# A nanobody against a Pseudomonadota peptidase, mutation by mutation

The target is a peptidase from Pseudomonadota: MSACAGSEPFALQVIGNSMMPEFPDGCIVIIEPDGVIKDGSYVVADTDEEVLLRRARTDGNKWWLEALEPGHPDIPSPGPTSMRGLVIQRAGRRRKDRKYYL

The starting binder is a nanobody, numbered sequentially along its chain: QVQLQESGGGLVQAGGSLRLSCAASERIENMLSVGWFRQAPGREREFLAQIYINFGRTYYAESVKDRTTISRDNAKNTVYLEMNNLNADDTGIYFCAASVLVGDRKRGDMDYWGQGTQVTVSS

This is the structural model for those sequences.
Amino acid sequence: MSACAGSEPFALQVIGNSMMPEFPDGCIVIIEPDGVIKDGSYVVADTDEEVLLRRARTDGNKWWLEALEPGHPDIPSPGPTSMRGLVIQRAGRRRKDRKYYL
Amino acid sequence: QVQLQESGGGLVQAGGSLRLSCAASERIENMLSVGWFRQAPGREREFLAQIYINFGRTYYAESVKDRTTISRDNAKNTVYLEMNNLNADDTGIYFCAASVLVGDRKRGDMDYWGQGTQVTVSS
């Protein structure tokens, strides 16, 4: 039986600089709650204290979350089951600011 | 702008239960999360519970997790807080709040706040 766990894609606005230059402060990202997460995916992930926008990484055995801007420690992750959504698009008013992610 | 309106407050007997509603002016599916907080006189606002609307994930403050449930009804654009076994320490103003931003922030960083509803627990 198919679980209706997934929602439609939805938009969130980014705050802060931890994902510069790829996701500048104020940009809009489109999140797929049921997306397939792989090495290099940009994800919304929760931790004990916060919900973060990060790049998911794996070496095949372990997963971790990394910021794109220096000065943010990598965060160990149990893997995709702990990640809440896949960034599938960066939206923008100008076509050049738009980007799609696989 | 999102507007949030709490209801369901009032006077409750110790040992009783409360059920608060947070009605949103737009679809809650457009939010990252909705949370409930409370503030007793002379104290800082305290986190109680949070639901991530599109992810189906809930979080509870350790102090209340055994007697508290947060839930949602997407069709009504409403999030609920139920709390059982109330005592005098539960007296305060209860606020719902919504988060629509992701990034450099903490769980308690909310973007829109309701006006609050008073809950008073009598002995």

All structures and effects on binding here are a prediction model's presumably reasonable guesses, not measurements.

## CDR2 and CDR3 at the target's hydrophobic strands

The first variant changes binder Phe55 to Trp in CDR2 and Val102 to Ile in CDR3. Phe55 rests against target Phe10, Ile31, Pro33, Val44 and Arg84. Val102 touches target Leu12, Val14 and Val44, while its backbone hydrogen-bonds to those of Gln13 and Ile15.

The pair ranks better and becomes the running best. Trp55 keeps target Val44 and Arg84, trading its other contacts for Val51 and a hydrogen bond to Asp46. Ile102 retains valine's contacts and adds target Val51, Leu52 and Leu53. Fuller packing and the new bond may outweigh a lost salt bridge between binder Lys106 and target Glu50, though neither mutation can be credited alone.

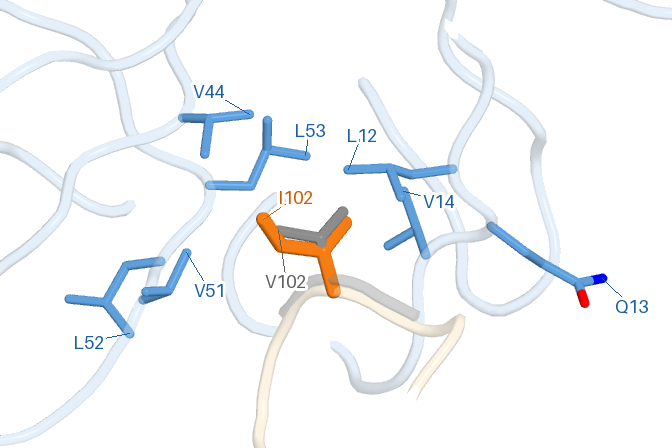
Binder Val102 to Ile, with the old side chain gray, the new one orange, and target residues including Leu12, Val44 and Leu53 blue. Here and below, any dashes link polar atoms that lie close in one sampled model; some don't hold up in repeat predictions, and the text doesn't count them.

Next, binder Gly103, which only grazes target Ile15, Val51 and Leu52, changes to Ser. The variant ranks worse, so glycine stays. Serine hydrogen-bonds to target Ser18 and the Ile15 backbone, but neighboring binder Asp104 loses its own backbone bond to Ile15 and its contact with Gly16. The new side chain seems to compete with existing interactions.

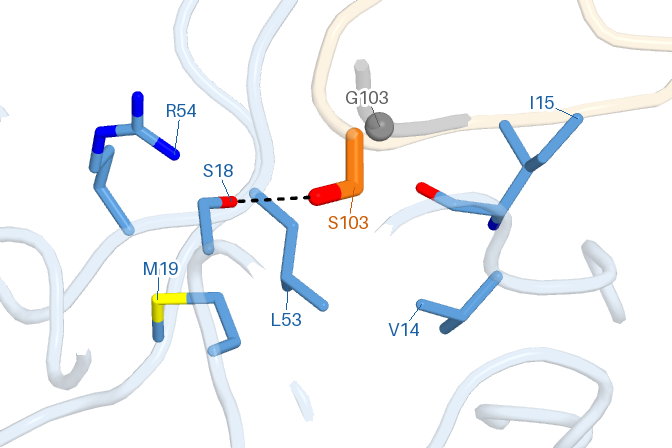
Binder Gly103 to Ser, near target Ile15, Ser18 and Leu53.

Binder Asp104 to Thr replaces a residue that touches target Gly16 and hydrogen-bonds with Ile15, Asn17 and Ser18. The mutation is predicted to be helpful and is carried forward. Thr104 instead lies against target Leu52 and hydrogen-bonds to Arg54, while the backbone of binder Gly103 gains bonds to target Leu53 and Arg54. The loop probably settles more snugly along this strand, so part of the benefit may come through a residue that has not changed.

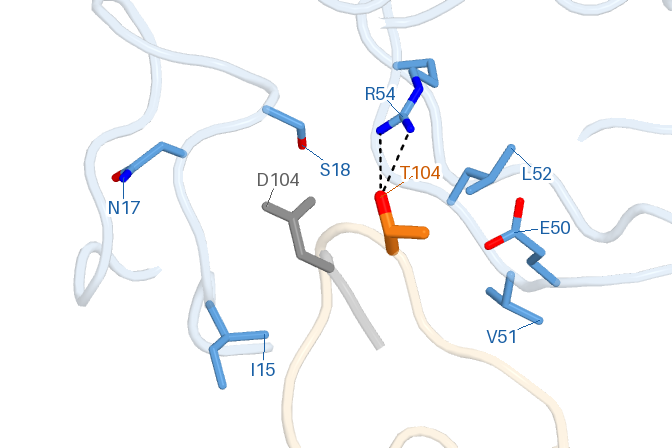
Binder Asp104 to Thr, with target Asn17, Ser18, Leu52 and Arg54.

Binder Tyr52 to Pro comes with Ile102 to Val. Tyr52 leans on target Val51, and Ile102 sits in the hydrophobic patch that includes it. This variant ranks far worse and is dropped. Pro52 merely brushes target Arg84, Val102 no longer reaches target Val51 or Leu52, and binder Trp55 loses target Val44 and Asp46. Thinner packing around Val51 is a likely cause, although proline may also distort CDR2.

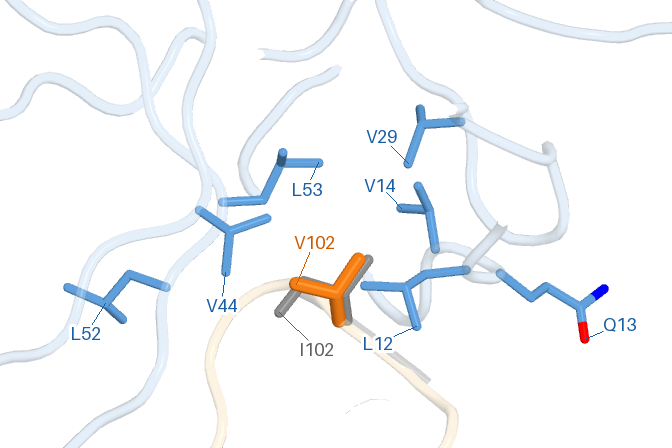
Binder Ile102 to Val, among target Leu12, Val14, Val44 and Leu53.

Another variant combines binder Ile102 to Leu with Arg107 to Asn. Ile102 fills the same patch, while Arg107 forms a salt bridge with target Asp46, bonds to the Thr47 backbone and touches Glu50. The pair is predicted to be very harmful and is set aside. The binder cannot be placed reliably on the target, so no contacts are available to explain the result.

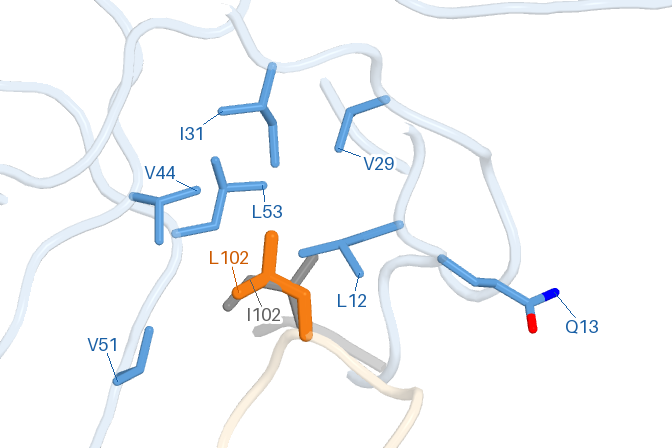
Binder Ile102 to Leu, with target Leu12, Val44, Val51 and Leu53.

## The central patch and its charged surroundings

Binder Glu29 to Ile in CDR1 accompanies Leu101 to Phe in CDR3. Glu29 only skims target Phe10, and Leu101 lies over target Gln13 and Ile15. The variant is predicted to bind more tightly and becomes the running best.

Phe101 keeps leucine's partners, and Ile29 meets target Glu8. Salt bridges appear from binder Arg27 to target Glu8 and from binder Arg57 to target Asp48. Removing a negative charge near Glu8 plausibly lets CDR1 approach, but that mutation is not tested alone.

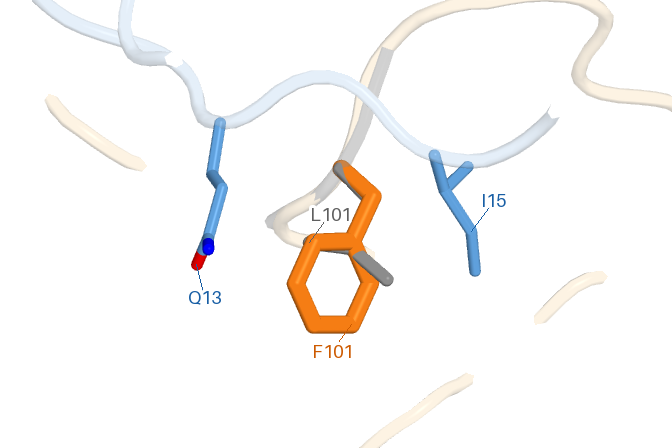
Binder Leu101 to Phe, beside target Gln13 and Ile15.

Binder Arg57 to Tyr is then paired with Ile102 to Leu. Arg57 forms salt bridges with target Asp46 and Asp48, close to the like-charged Arg84, and Ile102 occupies the central patch. The variant ranks far worse, and neither mutation is kept. Tyr57 rests on target Arg84 without the bridges, Leu102 misses target Val14, and binder Trp55 loses its bond to Asp46. CDR1 also releases target Glu8. Both variants with Leu102 fare badly, suggesting that side-chain branching matters here, though neither isolates it.

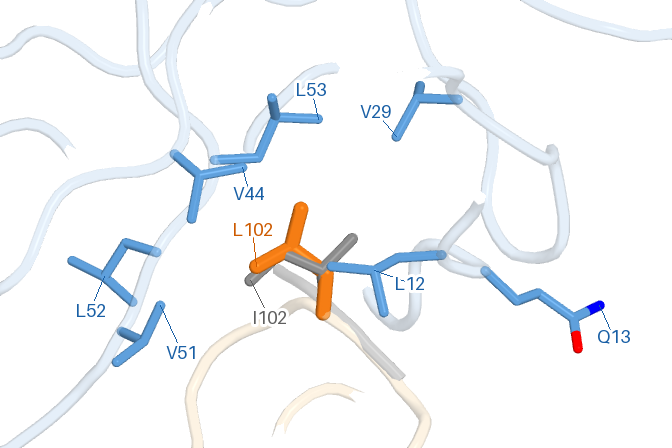
Binder Ile102 to Leu, amid target Leu12, Val44, Leu52 and Leu53.

Binder Gly103 to Pro alters a residue whose backbone now hydrogen-bonds to target Leu53 and Arg54. The variant is predicted to bind far worse and is discarded. No dependable bound arrangement emerges. Proline lacks a backbone NH and restricts the chain's angles. Since serine also ranks worse in the earlier design, the position probably favors glycine's small size and flexibility.

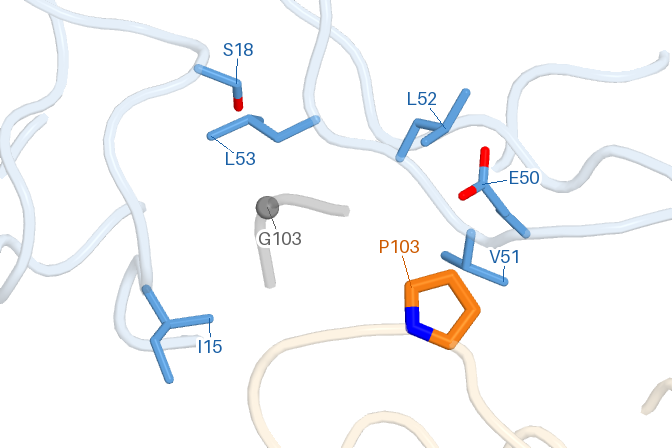
Binder Gly103 to Pro, laid onto the earlier design's pose near target Ile15, Leu52 and Leu53.

The next mutations are binder Arg57 to Lys and Phe101 to Trp. Arg57 pairs with target Asp46 and Asp48, and Phe101 covers target Gln13 and Ile15. Predicted binding is weaker, so the running best stands. Lys57 loses the salt bridges yet remains near target Arg84, while Trp101 finds no new partners. Uncompensated repulsion could explain this, as could the bulkier ring.

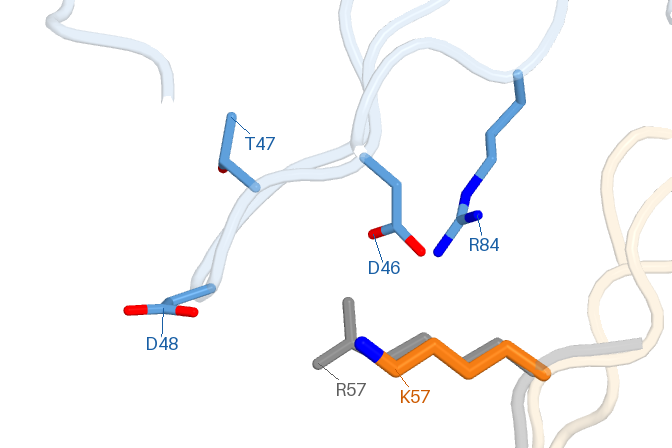
Binder Arg57 to Lys, with target Asp46, Asp48 and Arg84.

Binder Phe101 to Tyr is tried with Arg105 to Pro. Both old residues touch target Ile15; Phe101 also meets Gln13, and Arg105 pairs backbone to backbone with target Val51. The combination ranks far worse and is not kept. Tyr101 preserves the ring's contacts, but Pro105 has only a glancing contact with target Glu50, and the salt bridges to target Glu8 and Asp48 disappear. Proline, unable to donate a backbone hydrogen bond, is the likelier cause.

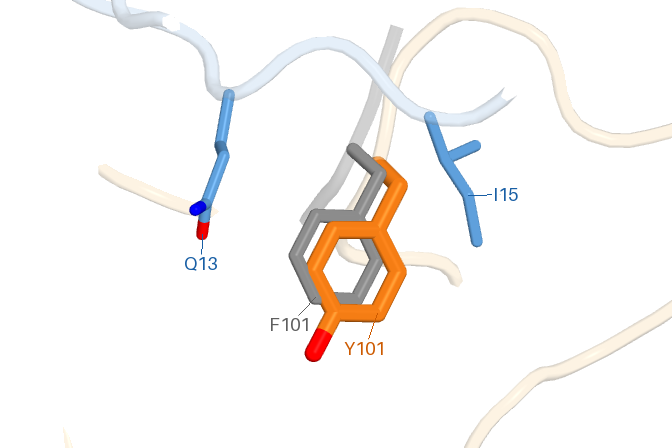
Binder Phe101 to Tyr, next to target Gln13 and Ile15.

## The target's acidic loop and neighboring strands

Binder Asn30 to Phe comes with Arg107 to Tyr. Asn30 touches target Ala11 and bonds to its backbone, while Arg107 now bonds to the backbone of target Asp48. The pair is predicted to be harmful and is dropped. Tyr107 spreads across target Asp48 through Val51 with new hydrogen bonds, but Phe30 hardly reaches Ala11, and CDR1 loses target Glu8 and Val51. The losses in CDR1 may outweigh tyrosine's broader contact.

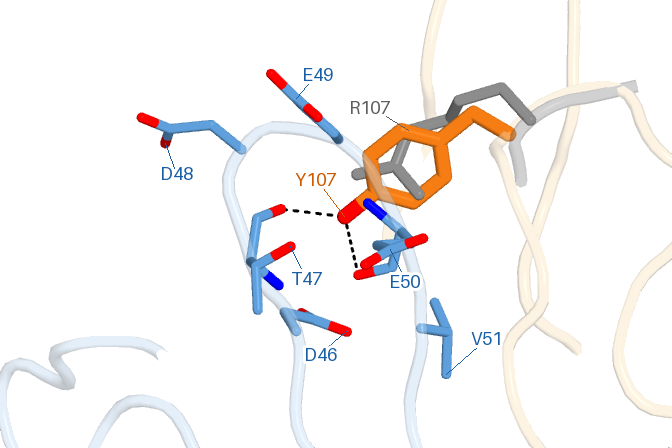
Binder Arg107 to Tyr, along target Asp46 through Val51.

Binder Tyr59 to Ser shortens a side chain that now only brushes target Asp46 and Thr47. The mutation is predicted to be harmless but brings no gain, so tyrosine stays. Ser59 makes no lasting target contact, suggesting that the ring contributes little.

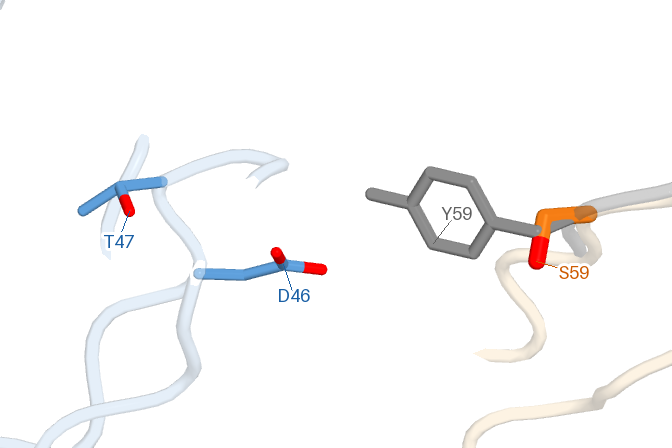
Binder Tyr59 to Ser, with target Asp46 and Thr47.

Binder Phe101 to Leu is combined with Thr104 to Ser. Phe101 contacts target Gln13 and Ile15, while Thr104 touches target Leu52 and bonds to Arg54. The variant ranks about the same and is not adopted. Leu101 keeps the same partners, and Ser104 gives up Leu52 but holds the Arg54 bond. A hydroxyl at 104 thus seems sufficient, and an aromatic ring at 101 appears optional.

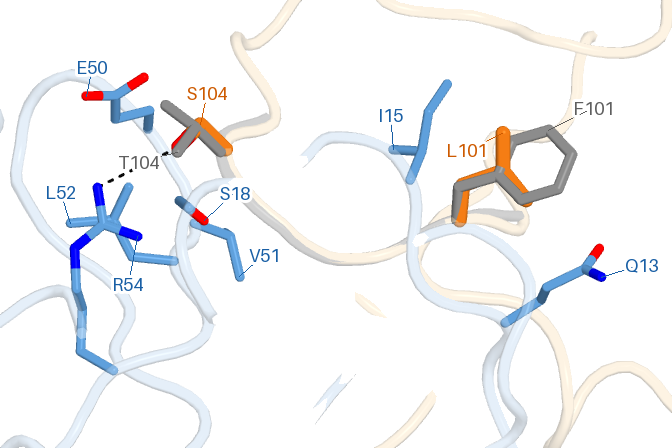
Binder Thr104 to Ser and Phe101 to Leu, with target Gln13, Ile15, Leu52 and Arg54.

Binder Tyr59 to Asn revisits the light contact with target Asp46 and Thr47. Predicted binding is essentially unchanged, and the running best remains. Like serine, asparagine finds no steady partner, which fits a position on the fringe of the interface.

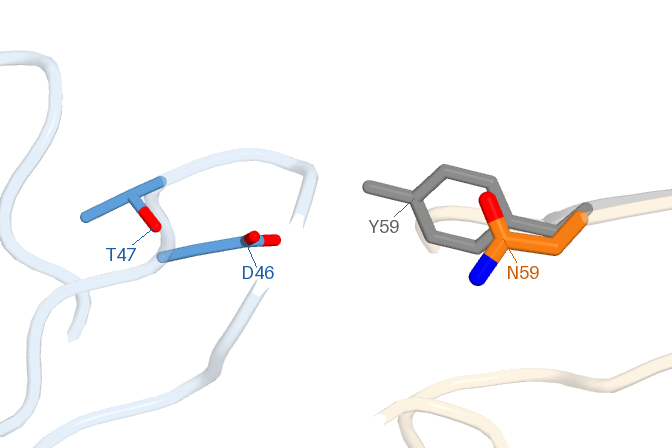
Binder Tyr59 to Asn, with target Asp46 and Thr47.

Binder Leu32 to Trp is paired with Arg107 to Tyr. Leu32 nestles against target Leu12 and Val51, and Arg107 bonds to the target's Asp48 backbone. The variant ranks far worse and is set aside. Its placement is too uncertain for contacts to be read. Because Tyr107 is accommodated in the earlier variant, crowding by Trp32 is a reasonable suspicion.

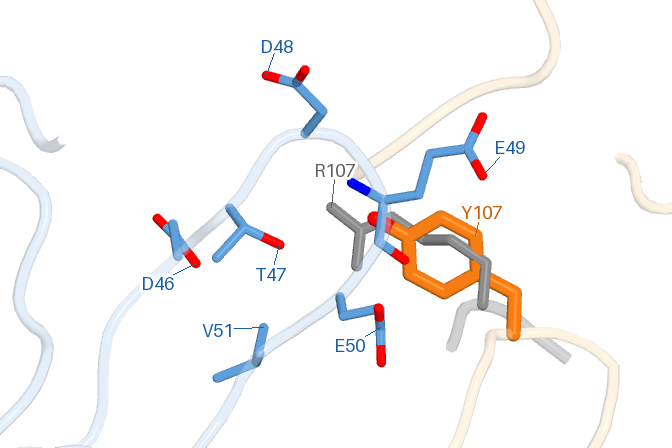
Binder Arg107 to Tyr, with target Asp48, Glu49 and Glu50.

Binder Arg57 to Gln removes the charge that pairs with target Asp46 and Asp48 and sits near Arg84. The variant ranks about level, so arginine is retained. Gln57 makes only faint contact with target Asp46 and Arg84. Losing attraction and repulsion together may roughly cancel, whereas lysine at this position keeps only the repulsion. A salt bridge in a model need not be a net gain.

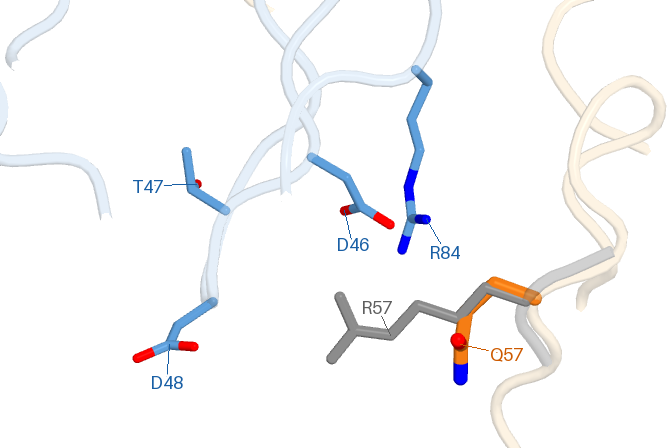
Binder Arg57 to Gln, near target Asp46, Asp48 and Arg84.

Binder Tyr52 to Arg comes with Arg107 to Pro. Tyr52 rests on target Val51, and Arg107 bonds to the backbone of target Asp48. The variant is predicted to bind much more weakly and is not kept. Arg52 still touches Val51 and gains a salt bridge to target Asp46, while Pro107 meets target Glu49 and Glu50. However, binder Trp55 and Arg57 lose their bonds to Asp46, and binder Gly103 loses its bond to target Leu53. Arg52 may displace Asp46's partners, and proline may strain CDR3.

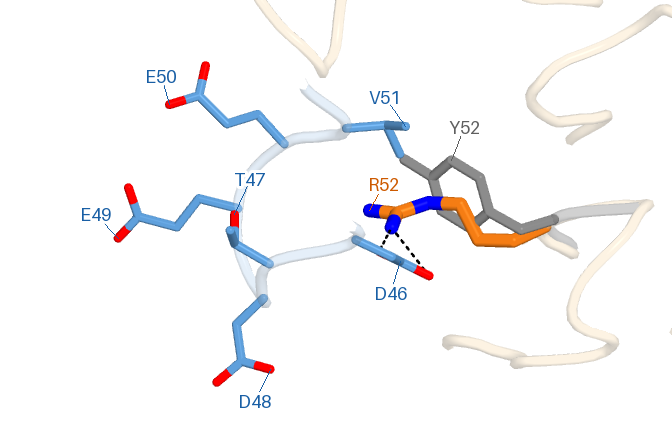
Binder Tyr52 to Arg, with target Asp46 through Val51.

## The interface as a whole

The overall best design carries Glu29 to Ile, Phe55 to Trp, Leu101 to Phe, Val102 to Ile and Asp104 to Thr. It ranks far better than the start, and its interface is predicted with confidence.

Its sequence is: QVQLQESGGGLVQAGGSLRLSCAASERIINMLSVGWFRQAPGREREFLAQIYINWGRTYYAESVKDRTTISRDNAKNTVYLEMNNLNADDTGIYFCAASVFIGTRKRGDMDYWGQGTQVTVSS

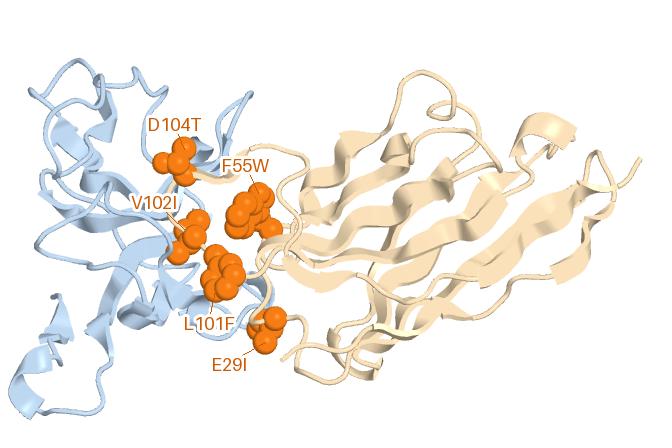
The final complex, with the target pale blue, the binder pale orange, and side chains that differ from the start as orange spheres.

The predictions favor a CDR3 whose backbone bonds to target Gln13, Ile15, Val51 and Leu53. Within it, they prefer isoleucine at 102 to fill the hydrophobic patch, glycine at 103, and a small hydroxyl side chain at 104 facing target Arg54. Around this core, binder Leu32, Tyr52 and Trp55 supply hydrophobic contact with target Val51, and Trp55 also bonds to target Asp46. In CDR1, the favored design has uncharged Ile29 and positive Arg27 by target Glu8, with Asn30 bonding to target Ala11.

There is latitude at binder position 59, at 101 for leucine or phenylalanine, and at 57 for arginine or glutamine. The predictions disfavor serine or proline at 103. With less certainty, because the mutations come in pairs, they also disfavor leucine or valine at 102, large aromatics at 30 or 32, lysine at 57, arginine at 52, and proline at 52, 105 or 107. Overall, they favor adding contacts only where the existing packing and backbone bonds of this core survive.